# Tuning a nanobody against a dinitrogenase cofactor biosynthesis protein

The target is a dinitrogenase iron-molybdenum cofactor biosynthesis protein from the Terrabacteria group. The site combines a helix, an exposed strand and neighboring loops, and the binder is a 120-residue nanobody.

Target sequence: MKIAVSAQGKSVEAAVDPRFGRCPYLVIVDTATMDAEGMDNPGALAGTGAGVAAAQIAADAGAEAVITGVVGPHAFEALSSGKIRAYGPAKGSVRDAVEQFQAGQLGELQQPNAPLHAGDRRHLT

Starting nanobody: EVQLVESGGGLVQAGGSLRLSCAASGFTFSSNRMYWYRQAPGKEREWVAAIRSDGSTIYADSVKGRFTISRDNSKNTVYLQMNSLKPEDTAVYYCNVGIPKSEVRTTGYWGQGTQVTVSS

Computed backbone of the complex, before any changes:
């Protein structure tokens, strides 16, 4: 199956990025062949909707799962609508993350684990 | 050219042991991670174990505690020691390496495989 890994670079040696929507790159790994390809995440530059855009990119690449750290409510809804499961957090490189996934060491996210508009603190005071 | 040649498969009774070898050439062995996979009849190929360049290892739950992956960089060879074998371990076993072909692409290379048959 194909999995998308949120990453800080395009190679399988790049570090994972914990942010699903704001990661600069996604690395697509085919676990049947172990071929991999890195791609830009242009949604990372969006003012809003970065997570939904990243979910669409993963879906268009044919991913059935994503490996990441944090997923906001709208991104989680978009992944769920596309029948894409989310897993994490992973540590180390993209290669390390795929190995952790294959070993069953990554938990599936059952709900979003980042708040909507995570930087907005006005109504918390 | 990348070549991987597995050997050491055979027929063994349940509870027995086998040691598989994979001879590698055509790439820098000592700097690359090596993998074992297996494919049972009618099933998709499944990941079994990995060994990294620093010698650290990770295993599928189904083989943990029974199988040991190891490497000998002086012989460009990766091994799979399989103990306490079960009929469910019957499969063709493949070794694998992922080699970067560009800044953004990695290609998986596979051996021809070696048959392991575990009789009850």
């Amino acid at each position: 199956m194909k999995i998308a890994v949120s990453a800080q670079g395009k190679s399988v040696e790049a570090a994972v990025d914990p942010r699903f929507g704001r990661c600069p790159y996604l690395v697509i790994v085919d676990t049947a062949t172990m071929d991999a390809e890195g791609m830009d995440n242009p949604g990372a530059l969006a003012g809003t909707g970065a997570g939904v855009a990243a979910a669409q990119i993963a879906a268009d690449a044919g991913a059935e799962a994503v490996i990441t750290g944090v997923v906001g409510p709208h991104a989680f809804e978009a992944l769920s609508s596309g029948k894409i499961r989310a897993y994490g957090p992973a540590k180390g490189s993209v290669r390390d993350a795929v190995e952790q996934f294959q070993a069953g060491q990554l938990g599936e996210l059952q709900q979003p684990n980042a708040p909507l508009h995570a930087g907005d603190r006005r109504h918390l005071t | 050219e990348v070549q991987l040649v597995e050997s050491g498969g055979g027929l063994v009774q349940a509870g027995g042991s086998l040691r598989l070898s994979c001879a590698a050439s055509g790439f820098t062995f000592s700097s690359n991670r090596m993998y074992w996979y297996r494919q049972a009849p009618g099933k998709e190929r499944e990941w079994v174990a990995a060994i990294r360049s620093d010698g650290s290892t990770i295993y599928a739950d189904s083989v943990k505690g029974r199988f040991t992956i190891s490497r000998d960089n002086s012989k460009n060879t990766v091994y799979l020691q399989m103990n306490s074998l079960k009929p469910e371990d019957t499969a063709v076993y493949y070794c694998n390496v992922g080699i970067p072909k560009s800044e953004v692409r990695t290609t998986g290379y596979w051996g021809q495989g070696t048959q392991v048959t575990v009789s009850s």

Numbering is sequential along each chain, not by an antibody scheme. All structures and binding effects here are predictions, not experimental findings.

At the start, the nanobody's CDR3 runs along the target's M34–G38 strand, while CDR1 and CDR2 face the helix bearing target R95, D96 and E99. Each candidate is compared with the baseline, the best design so far. Substitutions are always in the nanobody.

## 1. I58H and G108I

This candidate ranks far lower. In the baseline, I58 in CDR2 rests against target E99 and A103, and the backbone of G108 in CDR3 hydrogen-bonds to target D35. The candidate yields no reliable complex. A branched side chain may crowd the glycine's place, but the two effects cannot be separated.

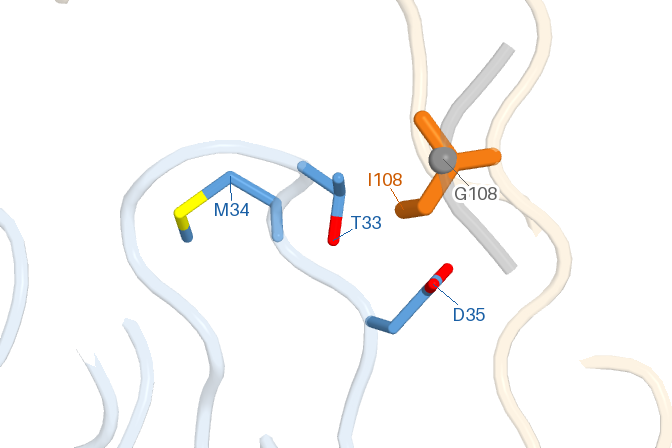
G108I near target T33, M34 and D35, with the old side chain in gray, the new one in orange and target residues in blue. Only one of the repeated predictions is pictured each time, with dashes for its possible hydrogen bonds; only those that persist from model to model count as bonds in the text.

## 2. I58L

I58L leaves the ranking essentially unchanged. Leucine, similar to isoleucine in size and hydrophobicity, covers the same target residues, E99 and A103. The baseline keeps I58.

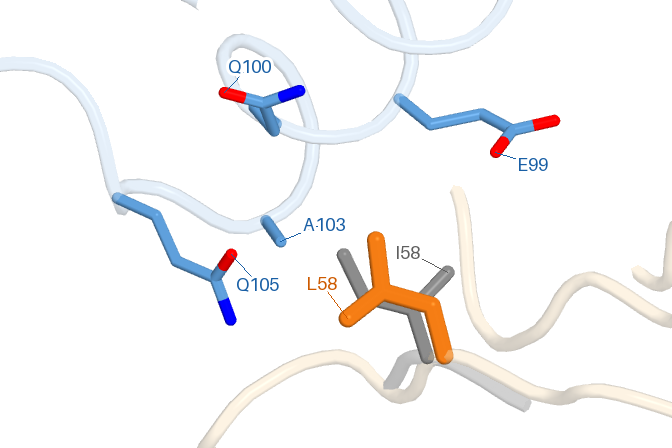
I58L with target E99, Q100, A103 and Q105.

## 3. R52Y and R105N

The pair is far inferior by the score. Baseline R52 in CDR2 forms salt bridges with target D96 and E99, and R105 in CDR3 forms one with target E37. Neither replacement is charged, which may explain why the model cannot place the candidate with confidence.

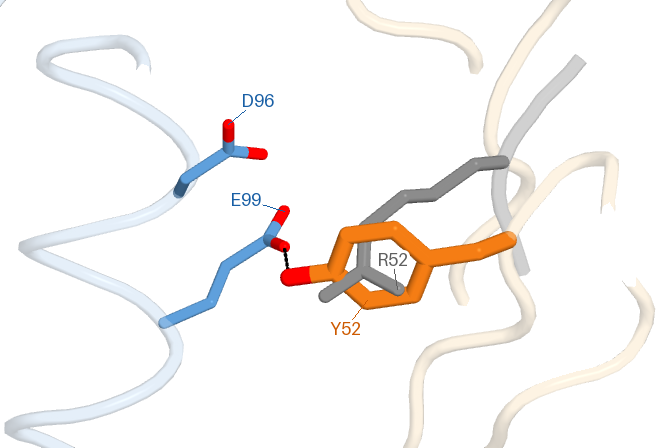
R52Y with target D96 and E99.

## 4. P100D

P100D is computed to be roughly neutral and is not kept. The CDR3 proline only grazes target R95. Aspartate makes a salt bridge with it but also lies near the negative target E13, so attraction and repulsion may cancel.

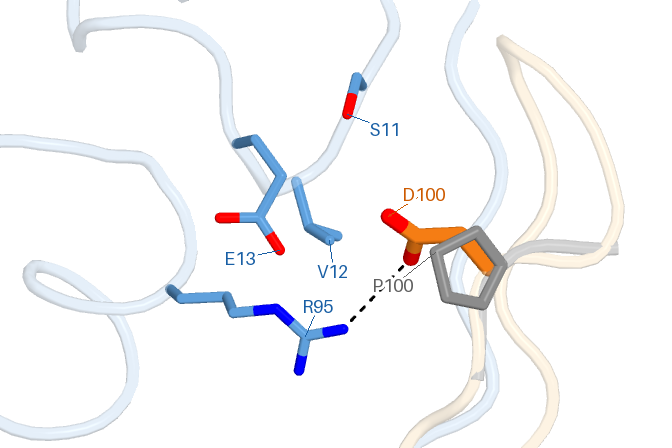
P100D with target S11, V12, E13 and R95.

## 5. A50E and P100V

Together these are computed to be strongly unfavorable. A50 in CDR2 and P100 barely reach target E99 and R95, respectively, and the candidate has no dependable binding geometry. A long, charged side chain may fit poorly at 50, especially an acid beside E99, though the valine could also contribute.

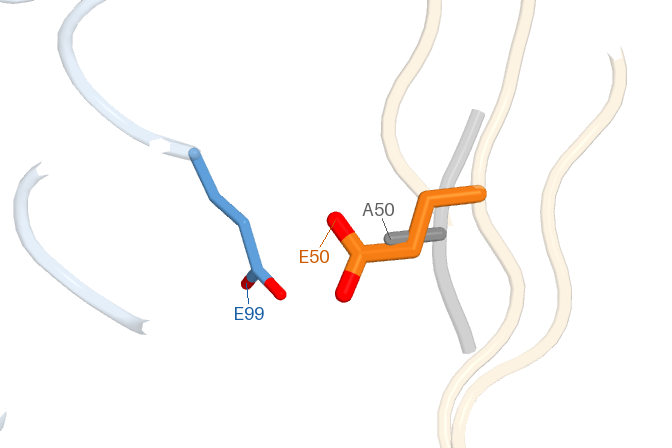
A50E with target E99.

## 6. T106P

With T106P, the design ranks much lower. The CDR3 threonine lies against target V12 and shares a backbone hydrogen bond with target A36. Proline has no amide hydrogen and restricts the backbone, so it probably disrupts this strand pairing. No convincing complex emerges.

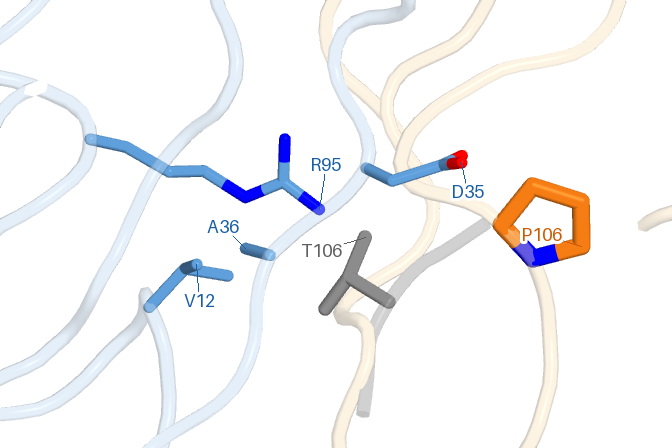
T106P laid onto the earlier design's pose, with target V12, D35, A36 and R95.

## 7. R33Y

R33Y is markedly inferior by the score. R33 in CDR1 packs against target R95 and E99 and forms salt bridges with target D96 and E99. With tyrosine, the docking becomes uncertain, suggesting that those bridges outweigh any repulsion from R95.

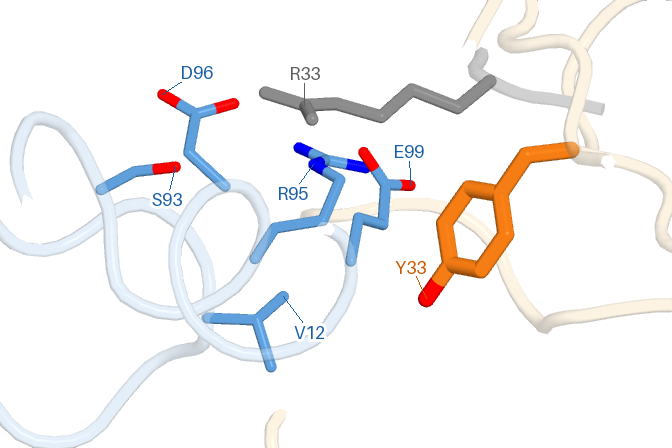
R33Y with target V12, S93, R95, D96 and E99.

## 8. R105H

This candidate ranks about level with the baseline, which stays. Histidine trades the salt bridge to target E37 for simple packing against it. That bridge seems dispensable, making R52Y the likelier problem in candidate 3, although asparagine at 105 is not tested alone.

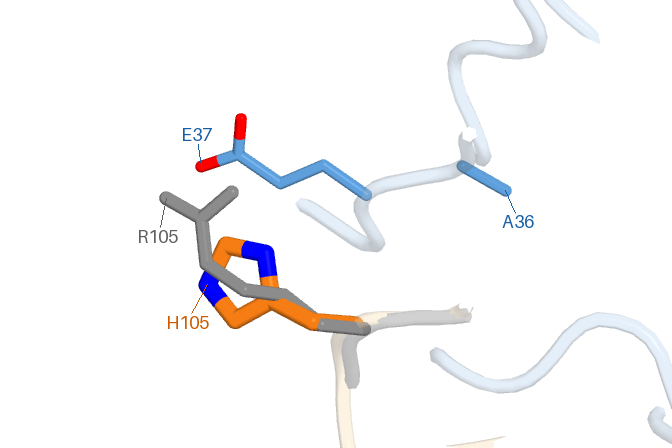
R105H with target A36 and E37.

## 9. G98L

G98L is computed to be favorable and enters the baseline. The CDR3 glycine offers only a backbone hydrogen bond to target R95, whereas leucine packs against both R95 and target M34. The added nonpolar contact apparently outweighs losing that bond and the contact between nanobody I58 and target E99.

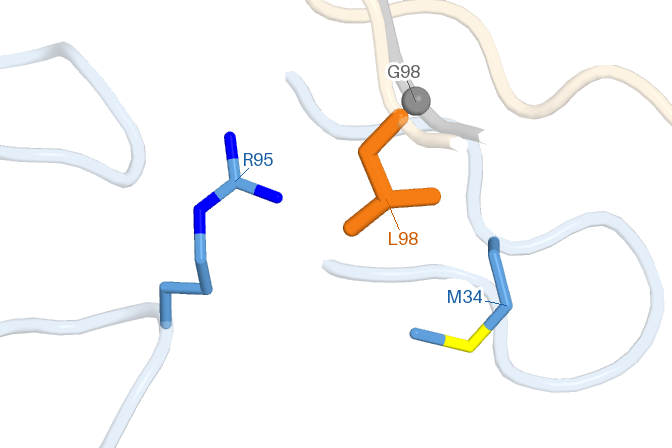
G98L with target M34 and R95.

## 10. S53T and P100E

The candidate ranks higher, and both substitutions carry forward. Neither serine nor threonine at CDR2 position 53 contacts the target consistently. P100 has no stable contact in this baseline either, but glutamate reaches target S11 with a hydrogen bond, while nanobody R105 loses its packing on target E37. The new bond is a plausible source of the gain, though neither substitution is isolated.

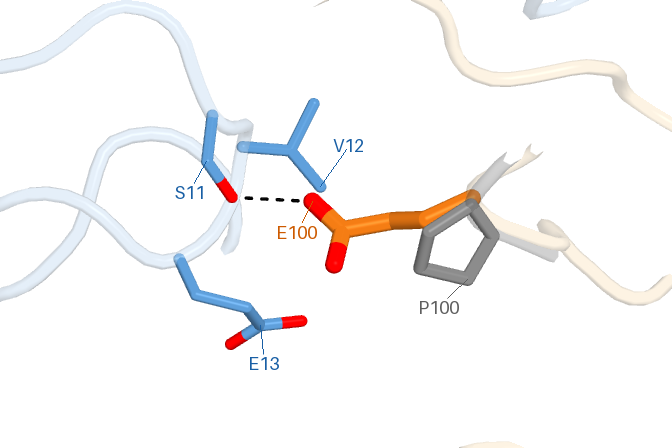
P100E with target S11, V12 and E13.

## 11. T106V and G108Y

This combination proves far inferior by the score. T106 and G108 hold the nanobody's backbone to target A36 and D35, and the candidate cannot be docked reliably. Valine resembles threonine in shape, so the bulky tyrosine is the more natural suspect, without proof.

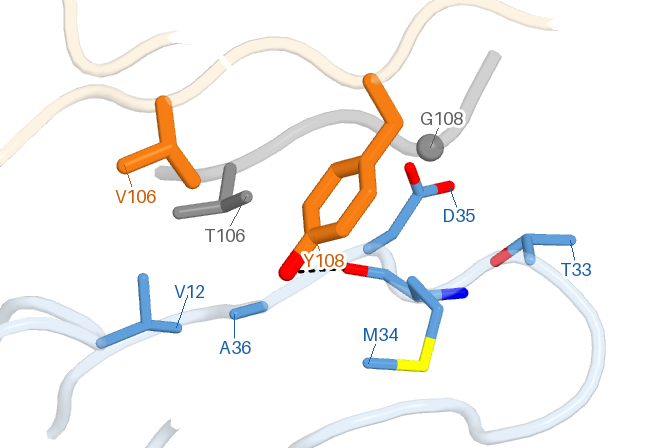
G108Y and T106V with target V12 and T33–A36.

## 12. T106P and G108S

These substitutions rank far below the baseline. Proline packs on target V12 and A36 but loses the backbone bond to A36. Serine bonds to the target T33 backbone, replacing glycine's bond to target D35.

Elsewhere, nanobody L98 gains a backbone bond to target R95 and nanobody E100 packs on target S11, but framework Y37 and W110 lose hydrogen bonds to target Q102 and T33. As in candidate 6, broken strand pairing is a likely cost.

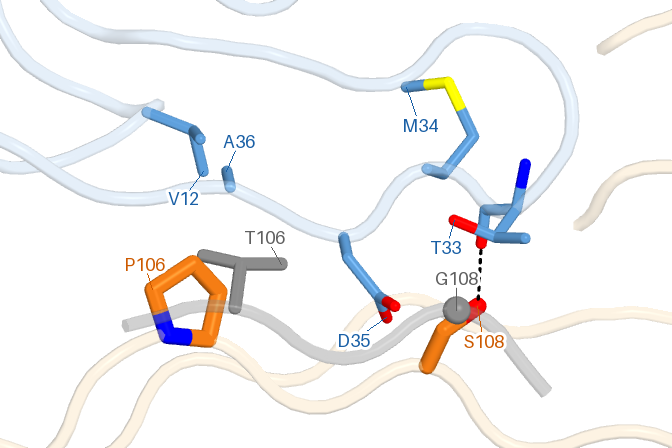
T106P and G108S with target V12 and T33–A36.

## 13. V104Y and R105M

The computed effect is about neutral, so neither is adopted. Tyrosine at CDR3 position 104 preserves valine's packing on target K10 and backbone bond with target G38, and adds packing on G38. Methionine rests on target E37, which R105 now only brushes. Nanobody Y37 loses its bond to target Q102, perhaps offsetting the extra contact.

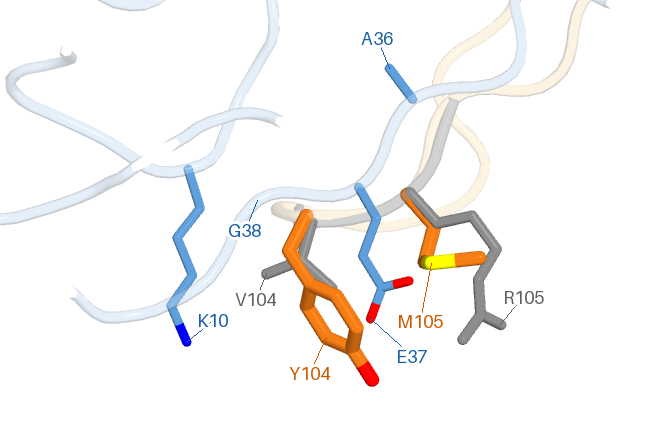
V104Y and R105M with target K10, A36, E37 and G38.

## 14. Y35F and I58F

The two phenylalanines are computed to be highly unfavorable. Y35 in CDR1 hydrogen-bonds to target R95 and E99; without the hydroxyl, only packing on E99 remains. F58 lacks isoleucine's contacts with target A103 and Q105. Nanobody R33 also loses packing on E99, and Y37 its bond to target Q102. Either substitution could be loosening the fit along the helix.

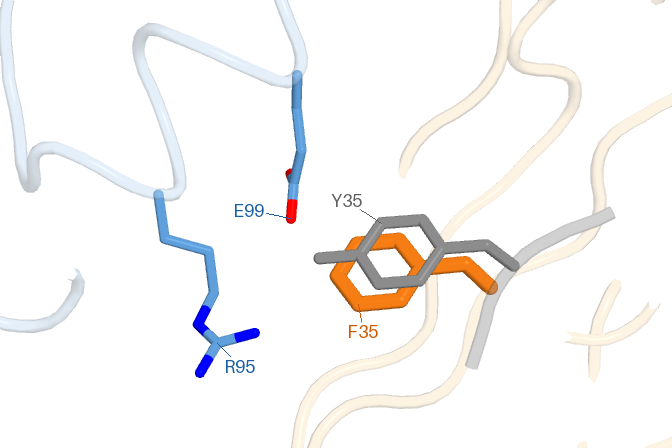
Y35F with target R95 and E99.

## 15. T106I and T107M

By the score, this pair is much inferior. Isoleucine keeps the contact with target V12 and the backbone bond with target A36, and adds packing on A36. Methionine, also in CDR3, packs on target D35, which T107 hardly reaches. These contacts do not explain the drop.

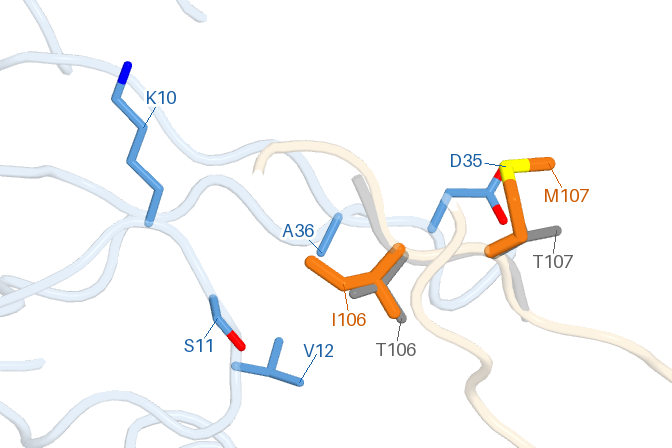
T106I and T107M with target K10–V12, D35 and A36.

## 16. Y35K and R52S

The candidate ranks far lower. Lysine forms a salt bridge with target E99 but gives up tyrosine's hydrogen bonds to R95 and E99. Serine loses arginine's bridges to target D96 and E99. Nanobody R33 also loses its D96 bridge and E99 packing, and I58 leaves target A103. One new charge pair apparently cannot replace this network.

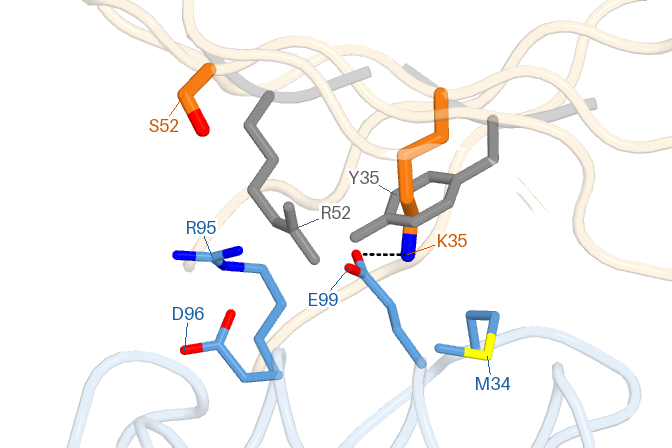
Y35K and R52S with target M34, R95, D96 and E99.

## 17. A50K and T107K

Adding these lysines is computed to be very unfavorable. K50 reaches beyond alanine to form salt bridges with target D96 and E99, while K107, like threonine, scarcely meets target D35. However, nanobody R33 and R52 both lose their bridges to E99, and R33 gains one with target E13. K50 may displace existing partners, consistent with position 50 having little room for a long side chain of either charge.

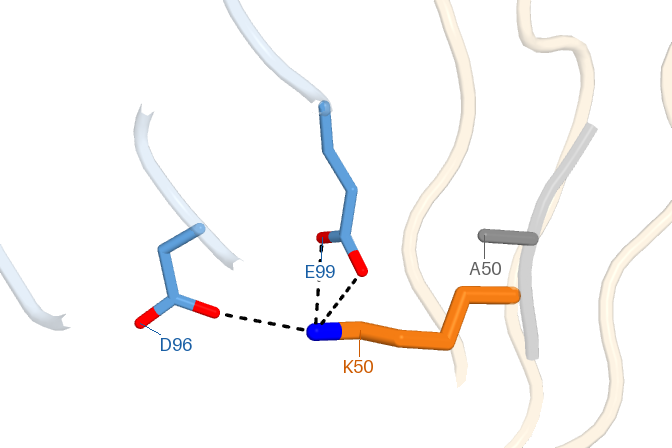
A50K with target D96 and E99.

## 18. I58L and V104S

This candidate is superior by the score and becomes the baseline. Leucine packs on target E99 and A103, where isoleucine lies on A103 and Q105. Serine retains valine's contact with target K10 and backbone bond with target G38. A small polar residue may suit this spot beside a lysine, or regaining E99 may help. I58L alone was neutral in an earlier baseline, so the credit remains uncertain.

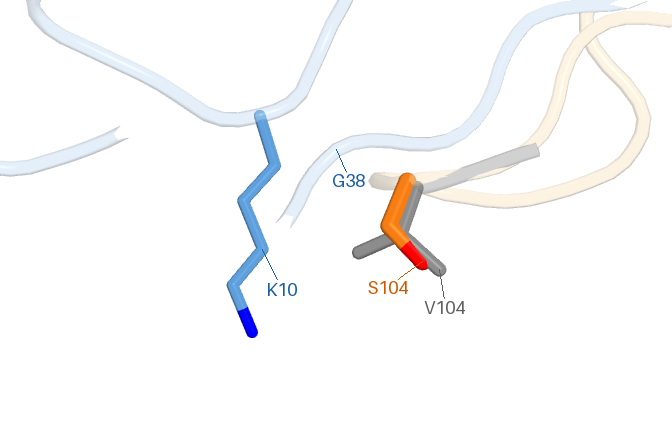
V104S with target K10 and G38.

## The resulting design

Candidate 18 is the best overall, carrying S53T, I58L, G98L, P100E and V104S. It ranks far higher than the start, and its interface is predicted with confidence.

Final nanobody: EVQLVESGGGLVQAGGSLRLSCAASGFTFSSNRMYWYRQAPGKEREWVAAIRTDGSTLYADSVKGRFTISRDNSKNTVYLQMNSLKPEDTAVYYCNVLIEKSESRTTGYWGQGTQVTVSS

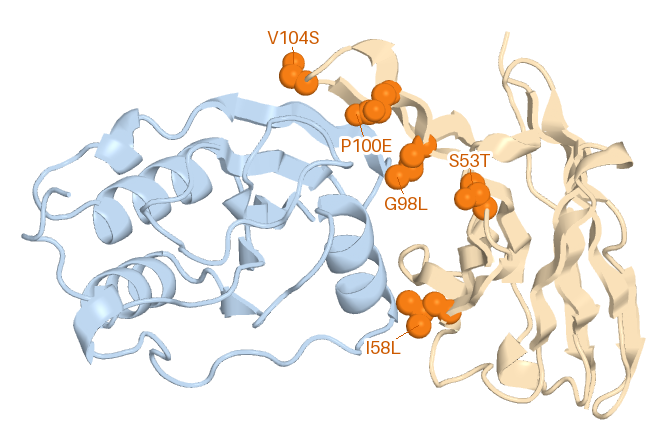
The final complex, with the target in pale blue, the nanobody in pale orange and side chains that differ from the start as orange spheres.

## What this target wants from a binder

At the target's acidic helix face, the predictions favor arginines at nanobody positions 33 and 52, a hydrogen-bonding tyrosine at 35 and a small residue at 50. An aliphatic side chain at 58 covers target A103, which framework W47 also contacts.

Along the target strand, they favor intact backbone bonds from nanobody positions 104, 106 and 108 to target G38, A36 and D35, with threonine at 106, glycine at 108 and W110 against target T33. Positions 104 and 105 tolerate varied side chains. Leucine at 98, against target M34 and R95, is the only gain shown by a lone substitution; glutamate at 100, reaching target S11, has support as part of a pair.

The clearest choices to avoid are proline at 106 and tyrosine at 33. Paired substitutions also argue against enlarging 50, 107 or 108, replacing Y35 or R52, and adding charges that compete with existing salt bridges.